Side-chain requirements for a minibinder against a TetR-type protein from Actinomycetes

The site on this HTH tetR-type domain-containing protein mixes aliphatic and aromatic side chains with charged groups and exposed backbone. A binder must cover the nonpolar surface without crowding it, while supplying partners for the polar groups it buries. All structures and binding outcomes here come from computation, and none has been measured.

Target sequence: MEIAEEAVRLFAAKGVAAVTAEDIASAAGVSTRTLWRYFRSKEECVRPLLTTGLELLTEHLRDCRGDHEPLAEAILSIRFDDETSPRVRALRDLLRLGRDEPGLRAVWLEAHYDAEAAFAAVIAERTGRPSGDLAVRVEAGVLNTAMRIAVEDWALRPDRPSGPSFAETVTRALRMIDVVERR

Starting binder, three helices in 68 residues: MSRAARAREKMRRNPLGPYGFIIMALLSKKNDPESRRLLRRLSEAYDEFQRELIRKMREDDREDRRRR

A model of the two together, with the target as the first chain:
């Protein structure tokens, strides 16, 4: 049903080089011509996996009780699902494939480039500063990078019960930065 | 503006996907009602976007068949 999860599944099963746009289009029940209208490459078909409701997340961050609570602590107040979620599994597979697939890695990195502006907007609003302010943009970049590295570290770790959980990895990365403590 | 252009813009404007998955994963371990409600809303928004994307693509296919 979900085009991005199906694209990741196909890439994982056959390798990126062996998967055609027609394979993805067929799995989605659409024509290849329409697929190319929506996506610039077969790798871009995973982008919907990296698209979620910004409004709901922004609402949660604004509704956190502590106006003085660091942004990282507000994010940590939200609990994780485990590795049985199809979406979490697809994200992990995407990141593992991206180690050797520059096209998938580019989609992942571009999503974080886009996300930096969203973090800058939140920080600017919480601190009463312009979103274009250099300090605000740097703070957003540090937060964005810490989150990206944490997710990548978790995804690339071998599947072992004795290793750090997803939540522990994210928590450690966020606590290593001080940018969100300034609000 | 075409359906495809609007969909691409929506994906660009909603760039917290990686963090949204982190948030959804975080929420599933929490038993308090507020966290579970947020997870459901994020999950529903993700599912709705996926269904809407496919629906729009199929509408374009039907339109192509009618036009020539």
């Amino acid at each position: 049903m979900e085009i991005a999860e199906e694209a990741v599944r196909l890439f994982a099963a056959k390798g990126v080089a062996a998967v055609t746009a027609e394979d993805i289009a067929s799995a989605a029940g659409v024509s290849t011509r329409t697929l190319w209208r929506y996506f610039r490459s077969k790798e871009e078909c995973v982008r919907p996996l990296l698209t979620t409701g910004l409004e709901l997340l922004t609402e949660h961050l604004r509704d956190c009780r502590g106006d003085h609570e660091p942004l990282a602590e507000a994010i940590l107040s939200i609990r994780f699902d485990d590795e049985t979620s199809p979406r979490v599994r697809a994200l992990r597979d995407l990141l593992r494939l991206g180690r050797d697939e520059p096209g998938l890695r580019a989609v992942w990195l571009e999503a974080h480039y886009d996300a930096e502006a969203a973090f800058a907007a939140v920080i600017a609003e919480r601190t009463g500063r312009p979103s274009g302010d250099l300090a605000v943009r740097v703070e957003a970049g540090v937060l964005n990078t810490a989150m990206r590295i944490a997710v990548e570290d978790w995804a690339l770790r071998p599947d072992r019960p004795s290793g750090p959980s997803f939540a522990e990895t994210v928590t450690r990365a966020l606590r290593m930065i001080d940018v969100v403590e300034r609000r | 503006m075409s359906r495809a252009a609007r969909a691409r813009e929506k994906m660009r404007r909603n760039p917290l996907g990686p963090y949204g998955f982190i948030i959804m994963a975080l929420l599933s371990k929490k038993n308090d009602p507020e966290s579970r409600r947020l997870l459901r809303r994020l999950s529903e928004a993700y599912d709705e976007f996926q269904r809407e994307l496919i629906r729009k693509m199929r509408e374009d296919d039907r339109e192509d068949r009618r036009r020539r």

Edits are made to the binder, and each variant is compared with the parent, the best design so far.

Trial 1. Y19->N/L38->M/K56->S. In helix 2, Y19 lies against target H112, A115, F119 and M147 and hydrogen-bonds to target N144. In helix 3, L38 touches target H60 and K56 grazes target Y38. Note on these edits: predicted binding goes up, and the variant becomes the parent. N19 keeps target F119 and the bond to N144, M38 additionally reaches target L56 and L57, and S56 packs against target Y38 and bonds to it through its own backbone. A compact amide may supply the polar partner with less crowding than tyrosine, although no edit is isolated.

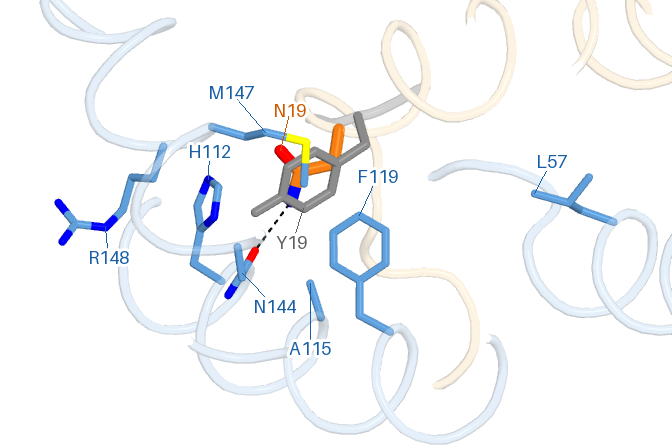
Y19->N near target H112, F119, N144 and M147, with the old side chain gray, the new one orange and target residues blue. The close-ups each come from a single predicted structure, whose polar contacts are dashed; the description keeps to bonds found in a majority of the models.

Trial 2. L53->I/M57->F/D64->Q. Along helix 3, L53 contacts target Y38 and P48, M57 nestles among target I3, V30, T34, L35, Y38 and F39, and D64 pairs with target R33 and R37. The variant's predicted affinity sinks far below the parent's. No reliable binding arrangement emerges. A rigid ring may not fit where methionine bends, but the altered branching at 53 or the lost charge at 64 could also be responsible.

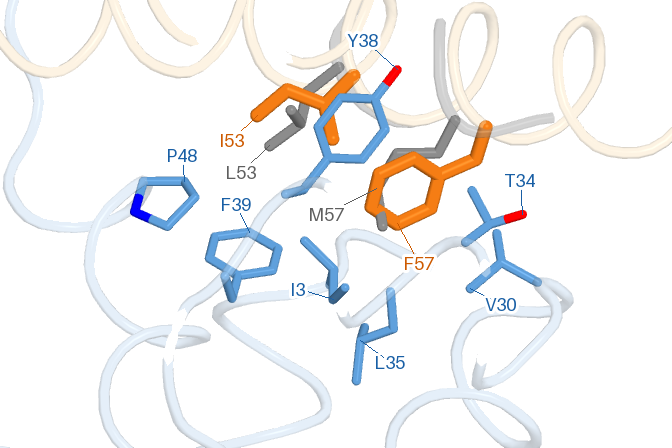
M57->F and L53->I with target I3, V30, T34, L35, Y38, F39 and P48.

Trial 3. A7->R/L26->Y/R58->Y. A7, in helix 1, touches target Y38; L26, in helix 2, contacts target L71, A74 and I75; and R58 bonds to the backbone of target A28. Should the binder carry these edits, its modelled affinity will fall sharply. The binder shifts: R7 still meets target Y38, Y58 rests on target V30, and Y26 finds no lasting partner. Tyrosine may be too large for the aliphatic patch that leucine covers.

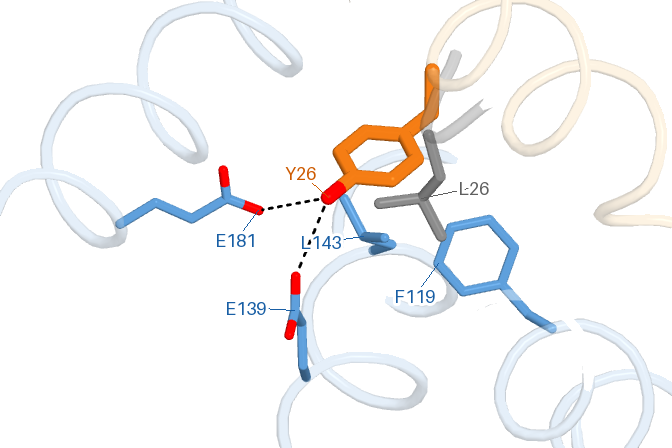
L26->Y with target F119, E139, L143 and E181, the parent overlaid on the variant's pose.

Trial 4. R13->Y/I23->V/A25->L. R13 forms a salt bridge with target E55, while I23 and A25 in helix 2 touch target L57 and I78, respectively. Note on this combination: computed binding goes down. In a shifted pose, Y13 has no stable contact, V23 retains target L57, and L25 meets target F80, V88 and F166. Binder N14 loses backbone bonds to the target, so the added nonpolar packing may not repay the polar losses.

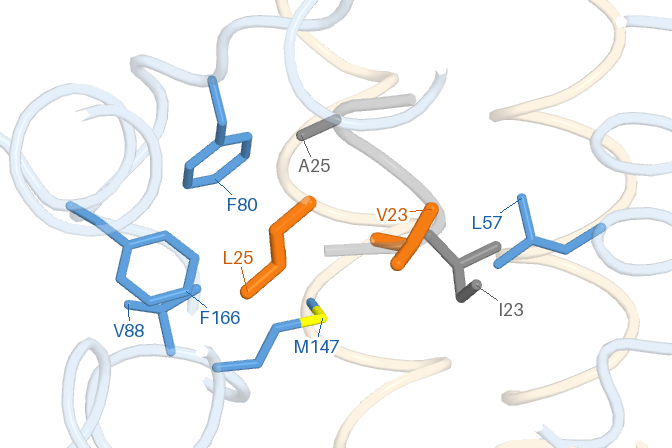
A25->L and I23->V with target L57, F80, V88, M147 and F166, the parent overlaid on the variant's pose.

Trial 5. G20->L/M38->L/Q50->N. G20 brushes target T52, M38 spans target L56, L57 and H60, and Q50 touches target E2 and bonds to the backbone of target P48. The variant's predicted affinity stays about level with the parent's. L20 makes no persistent contact, L38 keeps only target H60, and the shorter N50 keeps only target E2. The lost contacts appear to contribute little.

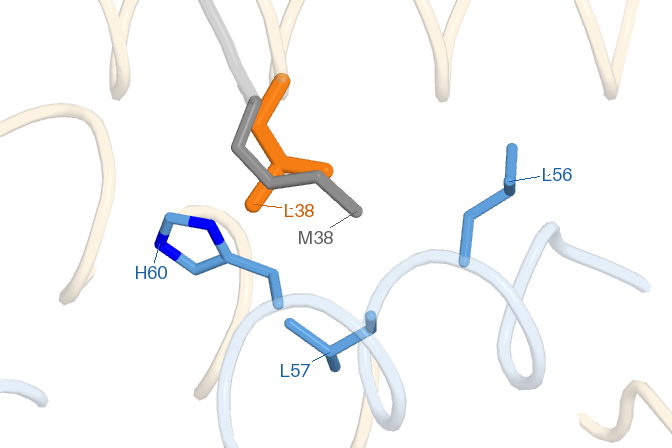
M38->L beside target L56, L57 and H60.

Trial 6. L16->F/L26->V/D60->H. The loop residue L16 contacts target T52, L54, A115 and F119, L26 covers target L71, A74 and I75, and D60 hydrogen-bonds to target Y38. Should the binder carry these edits, its expected affinity will fall. F16 trades target A115 and F119 for L57 and A118, and V26 trades target L71 for I78. H60 keeps its bond and adds packing on target T34, R37 and Y38. These contacts do not clearly explain the decline.

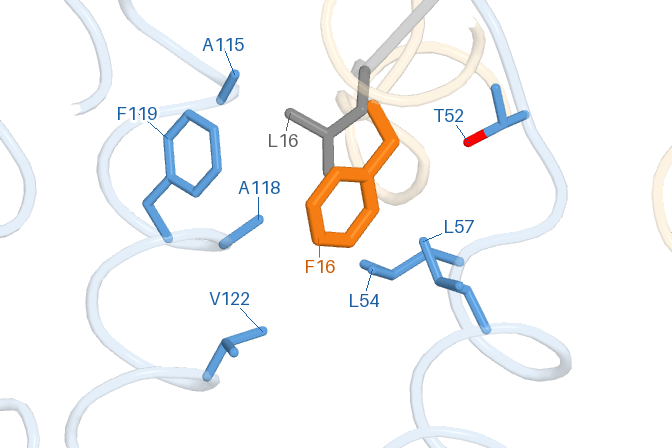
L16->F among target T52, L54, L57, A115, A118, F119 and V122.

Trial 7. S28->A/M38->L. S28, in helix 2, has no regular target partner, and M38 lies across target L56, L57 and H60. Note on this pair: predicted binding stays roughly put. A28 is likewise unengaged, and L38 again touches only target H60. Together with trial 5, this suggests that methionine at 38 is not the main source of the first gain.

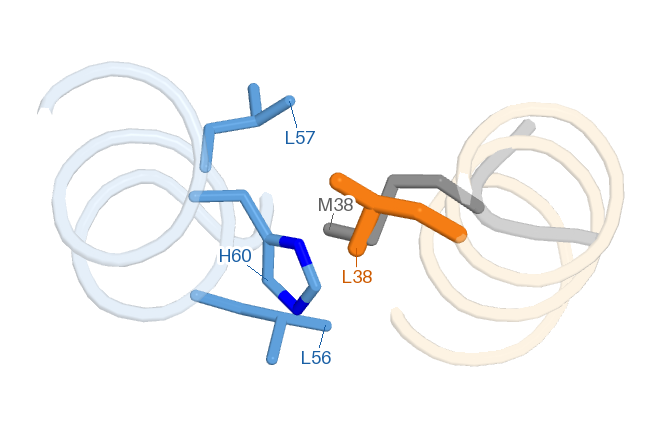
M38->L with target L56, L57 and H60.

Trial 8. R3->K/I23->P/A45->P. R3 and A45 only skim target Y38 and L56, respectively, while I23 rests on target L57. The variant's modelled affinity drops below the parent's. The pose changes: K3 is unengaged, P23 meets target F80, V151 and F166, and P45 touches target L56. Binder A4 and A7 leave target Y38. Proline lacks the amide hydrogen needed within a helix, so either new proline may distort the binder.

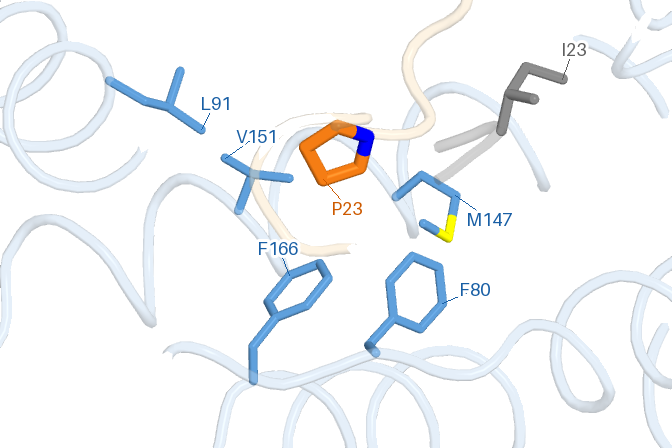
I23->P with target F80, L91, M147, V151 and F166, the parent overlaid on the variant's pose.

Trial 9. A4->R/N19->G/R67->V. A4 contacts target R37 and Y38, N19 touches target F119 and bonds to target N144, and R67 sits near the similarly charged target R37. Should the binder carry these edits, its computed affinity will fall. G19 loses the bond and scarcely reaches target F119. V67 has no lasting contact, while R4 keeps only target R37, placing positive charges together. Removing the side chain at 19 plausibly goes too far, though R4 may share the cost.

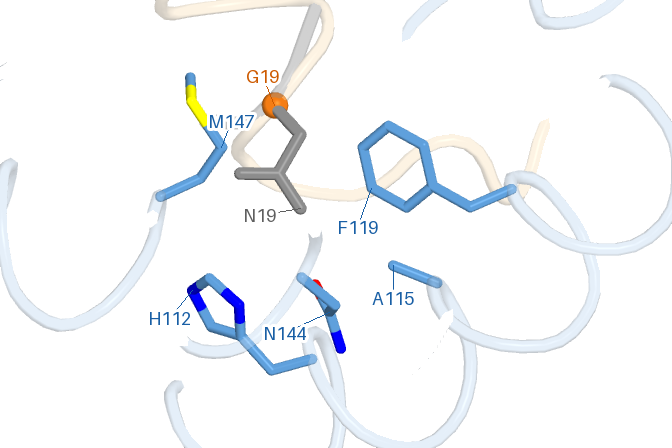
N19->G near target H112, A115, F119, N144 and M147.

Trial 10. A45->L/I54->V/S56->T. In helix 3, A45 grazes target L56, I54 grazes target M1, I3 and A28, and S56 packs against and bonds to target Y38. Note on these edits: expected binding goes down. L45 packs against target L56 and V54 remains marginal, while T56 loses the bond and most contact with target Y38. Threonine's branch may hinder the close approach that serine allows.

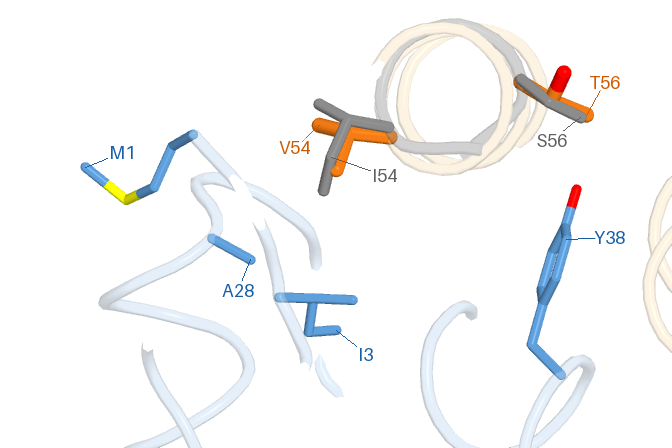
I54->V and S56->T with target M1, I3, A28 and Y38.

Trial 11. G20->P/M57->R. G20 lightly touches target T52, and M57 occupies the largely nonpolar pocket around target I3, V30, L35 and Y38. The variant's predicted affinity sinks far below the parent's. The model settles on no dependable pose. Burying a charge in this pocket would be costly, but proline in helix 2 is another plausible cause.

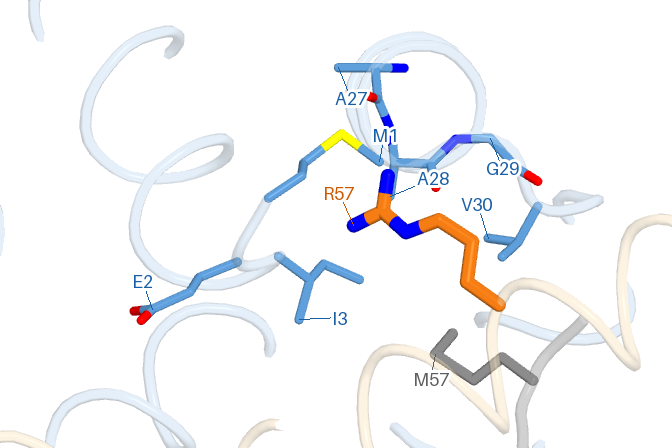
M57->R with target M1, E2, I3, A27, A28, G29 and V30, the variant overlaid on the parent's pose.

Trial 12. F21->L/Y46->M. F21, in helix 2, contacts target F80, L91 and F166, and Y46, in helix 3, contacts target T51 and R87. Should the binder carry these edits, its modelled affinity will hold about steady. L21 only brushes the same partners, and M46 retains target R87. Neither aromatic ring appears essential.

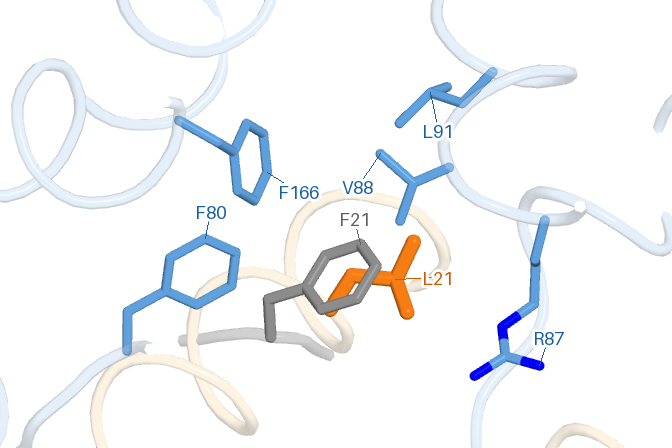
F21->L among target F80, R87, V88, L91 and F166.

Trial 13. G17->T/D61->S. The loop residue G17 shares a backbone bond with target L50, and D61, in helix 3, hydrogen-bonds to target S31 and T34. Note on this pair: computed binding stays essentially put. T17 exchanges its bond for packing on target H112. S61 touches target V30 and still bonds to target S31 and T34, suggesting that this spot needs a polar partner more than a charge.

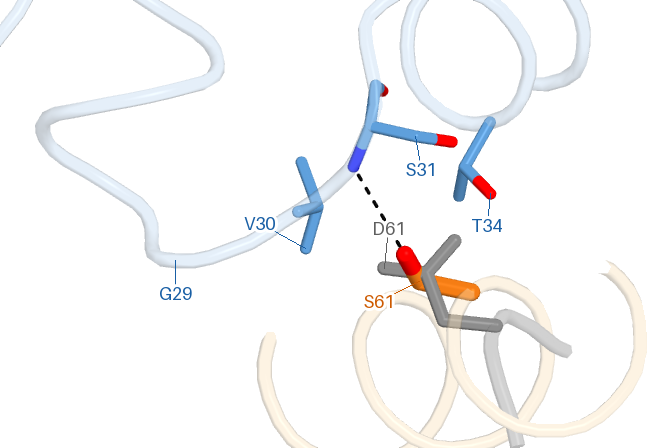
D61->S beside target G29, V30, S31 and T34.

Trial 14. L16->Y/F49->M. L16 contacts target T52, L54, A115 and F119, and F49, in helix 3, lies on target P48 and T51. The variant's predicted affinity remains close to the parent's. Y16 instead meets target L50, W108 and H112 and forms a backbone bond with that leucine, while M49 only skims target T51 and T52. The loop seems able to accommodate a ring, so aromatic bulk alone is unlikely to explain trial 6.

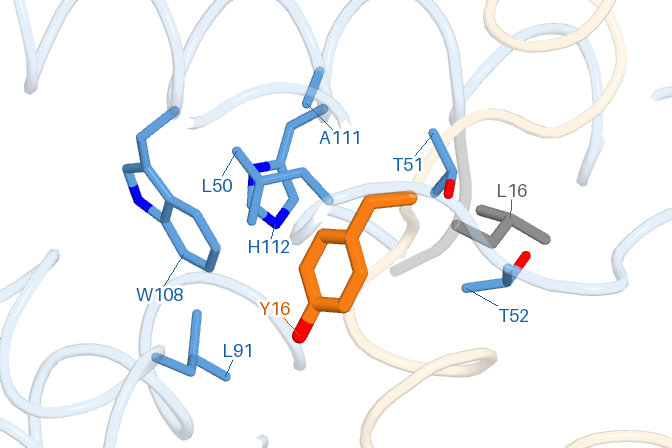
L16->Y with target L50, T51, T52, L91, W108, A111 and H112.

Trial 15. P18->A/S43->D. P18, at the start of helix 2, contacts target L50, L91, W108 and H112, while S43, in helix 3, has no regular target contact. Should the binder carry these edits, its predicted affinity will rise, and this variant becomes the parent. A18 packs against target W108, M147, R148 and V151, and its backbone bonds to target H112. D43 remains unengaged. Replacing proline frees an amide hydrogen and may let the helix seat more closely, although an indirect contribution from D43 cannot be excluded.

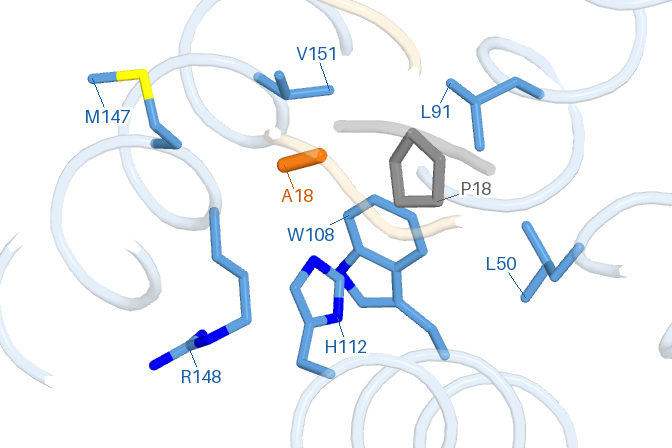
P18->A among target L50, L91, W108, H112, M147, R148 and V151.

The best design overall combines Y19->N/L38->M/K56->S with P18->A/S43->D. Its modelled interface is confident, and it is predicted to bind far better than the starting binder.

Final sequence: MSRAARAREKMRRNPLGANGFIIMALLSKKNDPESRRMLRRLDEAYDEFQRELIRSMREDDREDRRRR

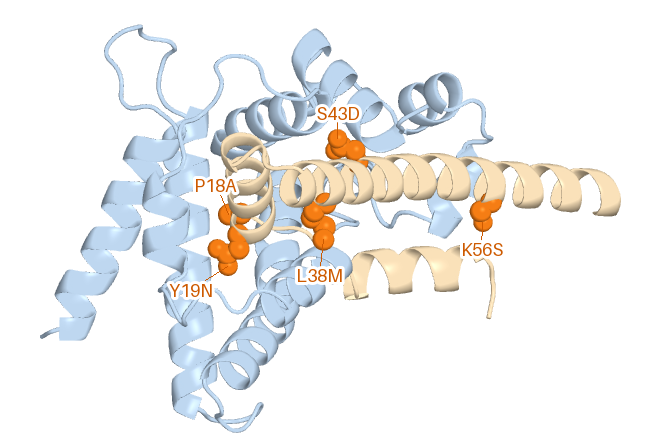
The whole final complex, with the target pale blue, the binder pale orange and side chains that differ from the start as orange spheres.

Because edits come in groups, preferences at single positions are inferences. In binder helix 2, the predictions favor a small residue at 18 against target W108 and M147, and a compact amide at 19 for target N144. They also favor keeping aliphatic I23 and L26, alongside the untested I22, against the target's nonpolar surface. In helix 3, they favor flexible, uncharged methionine at 57, serine at 56 beside target Y38, and a hydrogen-bonding residue at 61. Binder L53, A4 and A7 also surround target Y38, and acidic D64 pairs with target R33 and R37.

Binder positions 16, 17, 21, 28, 38, 46, 49 and 50 appear more tolerant. The predictions argue against proline within the helices, a ring or charge at 57, tyrosine at 26, glycine at 19, and arginine at 4 beside target R37.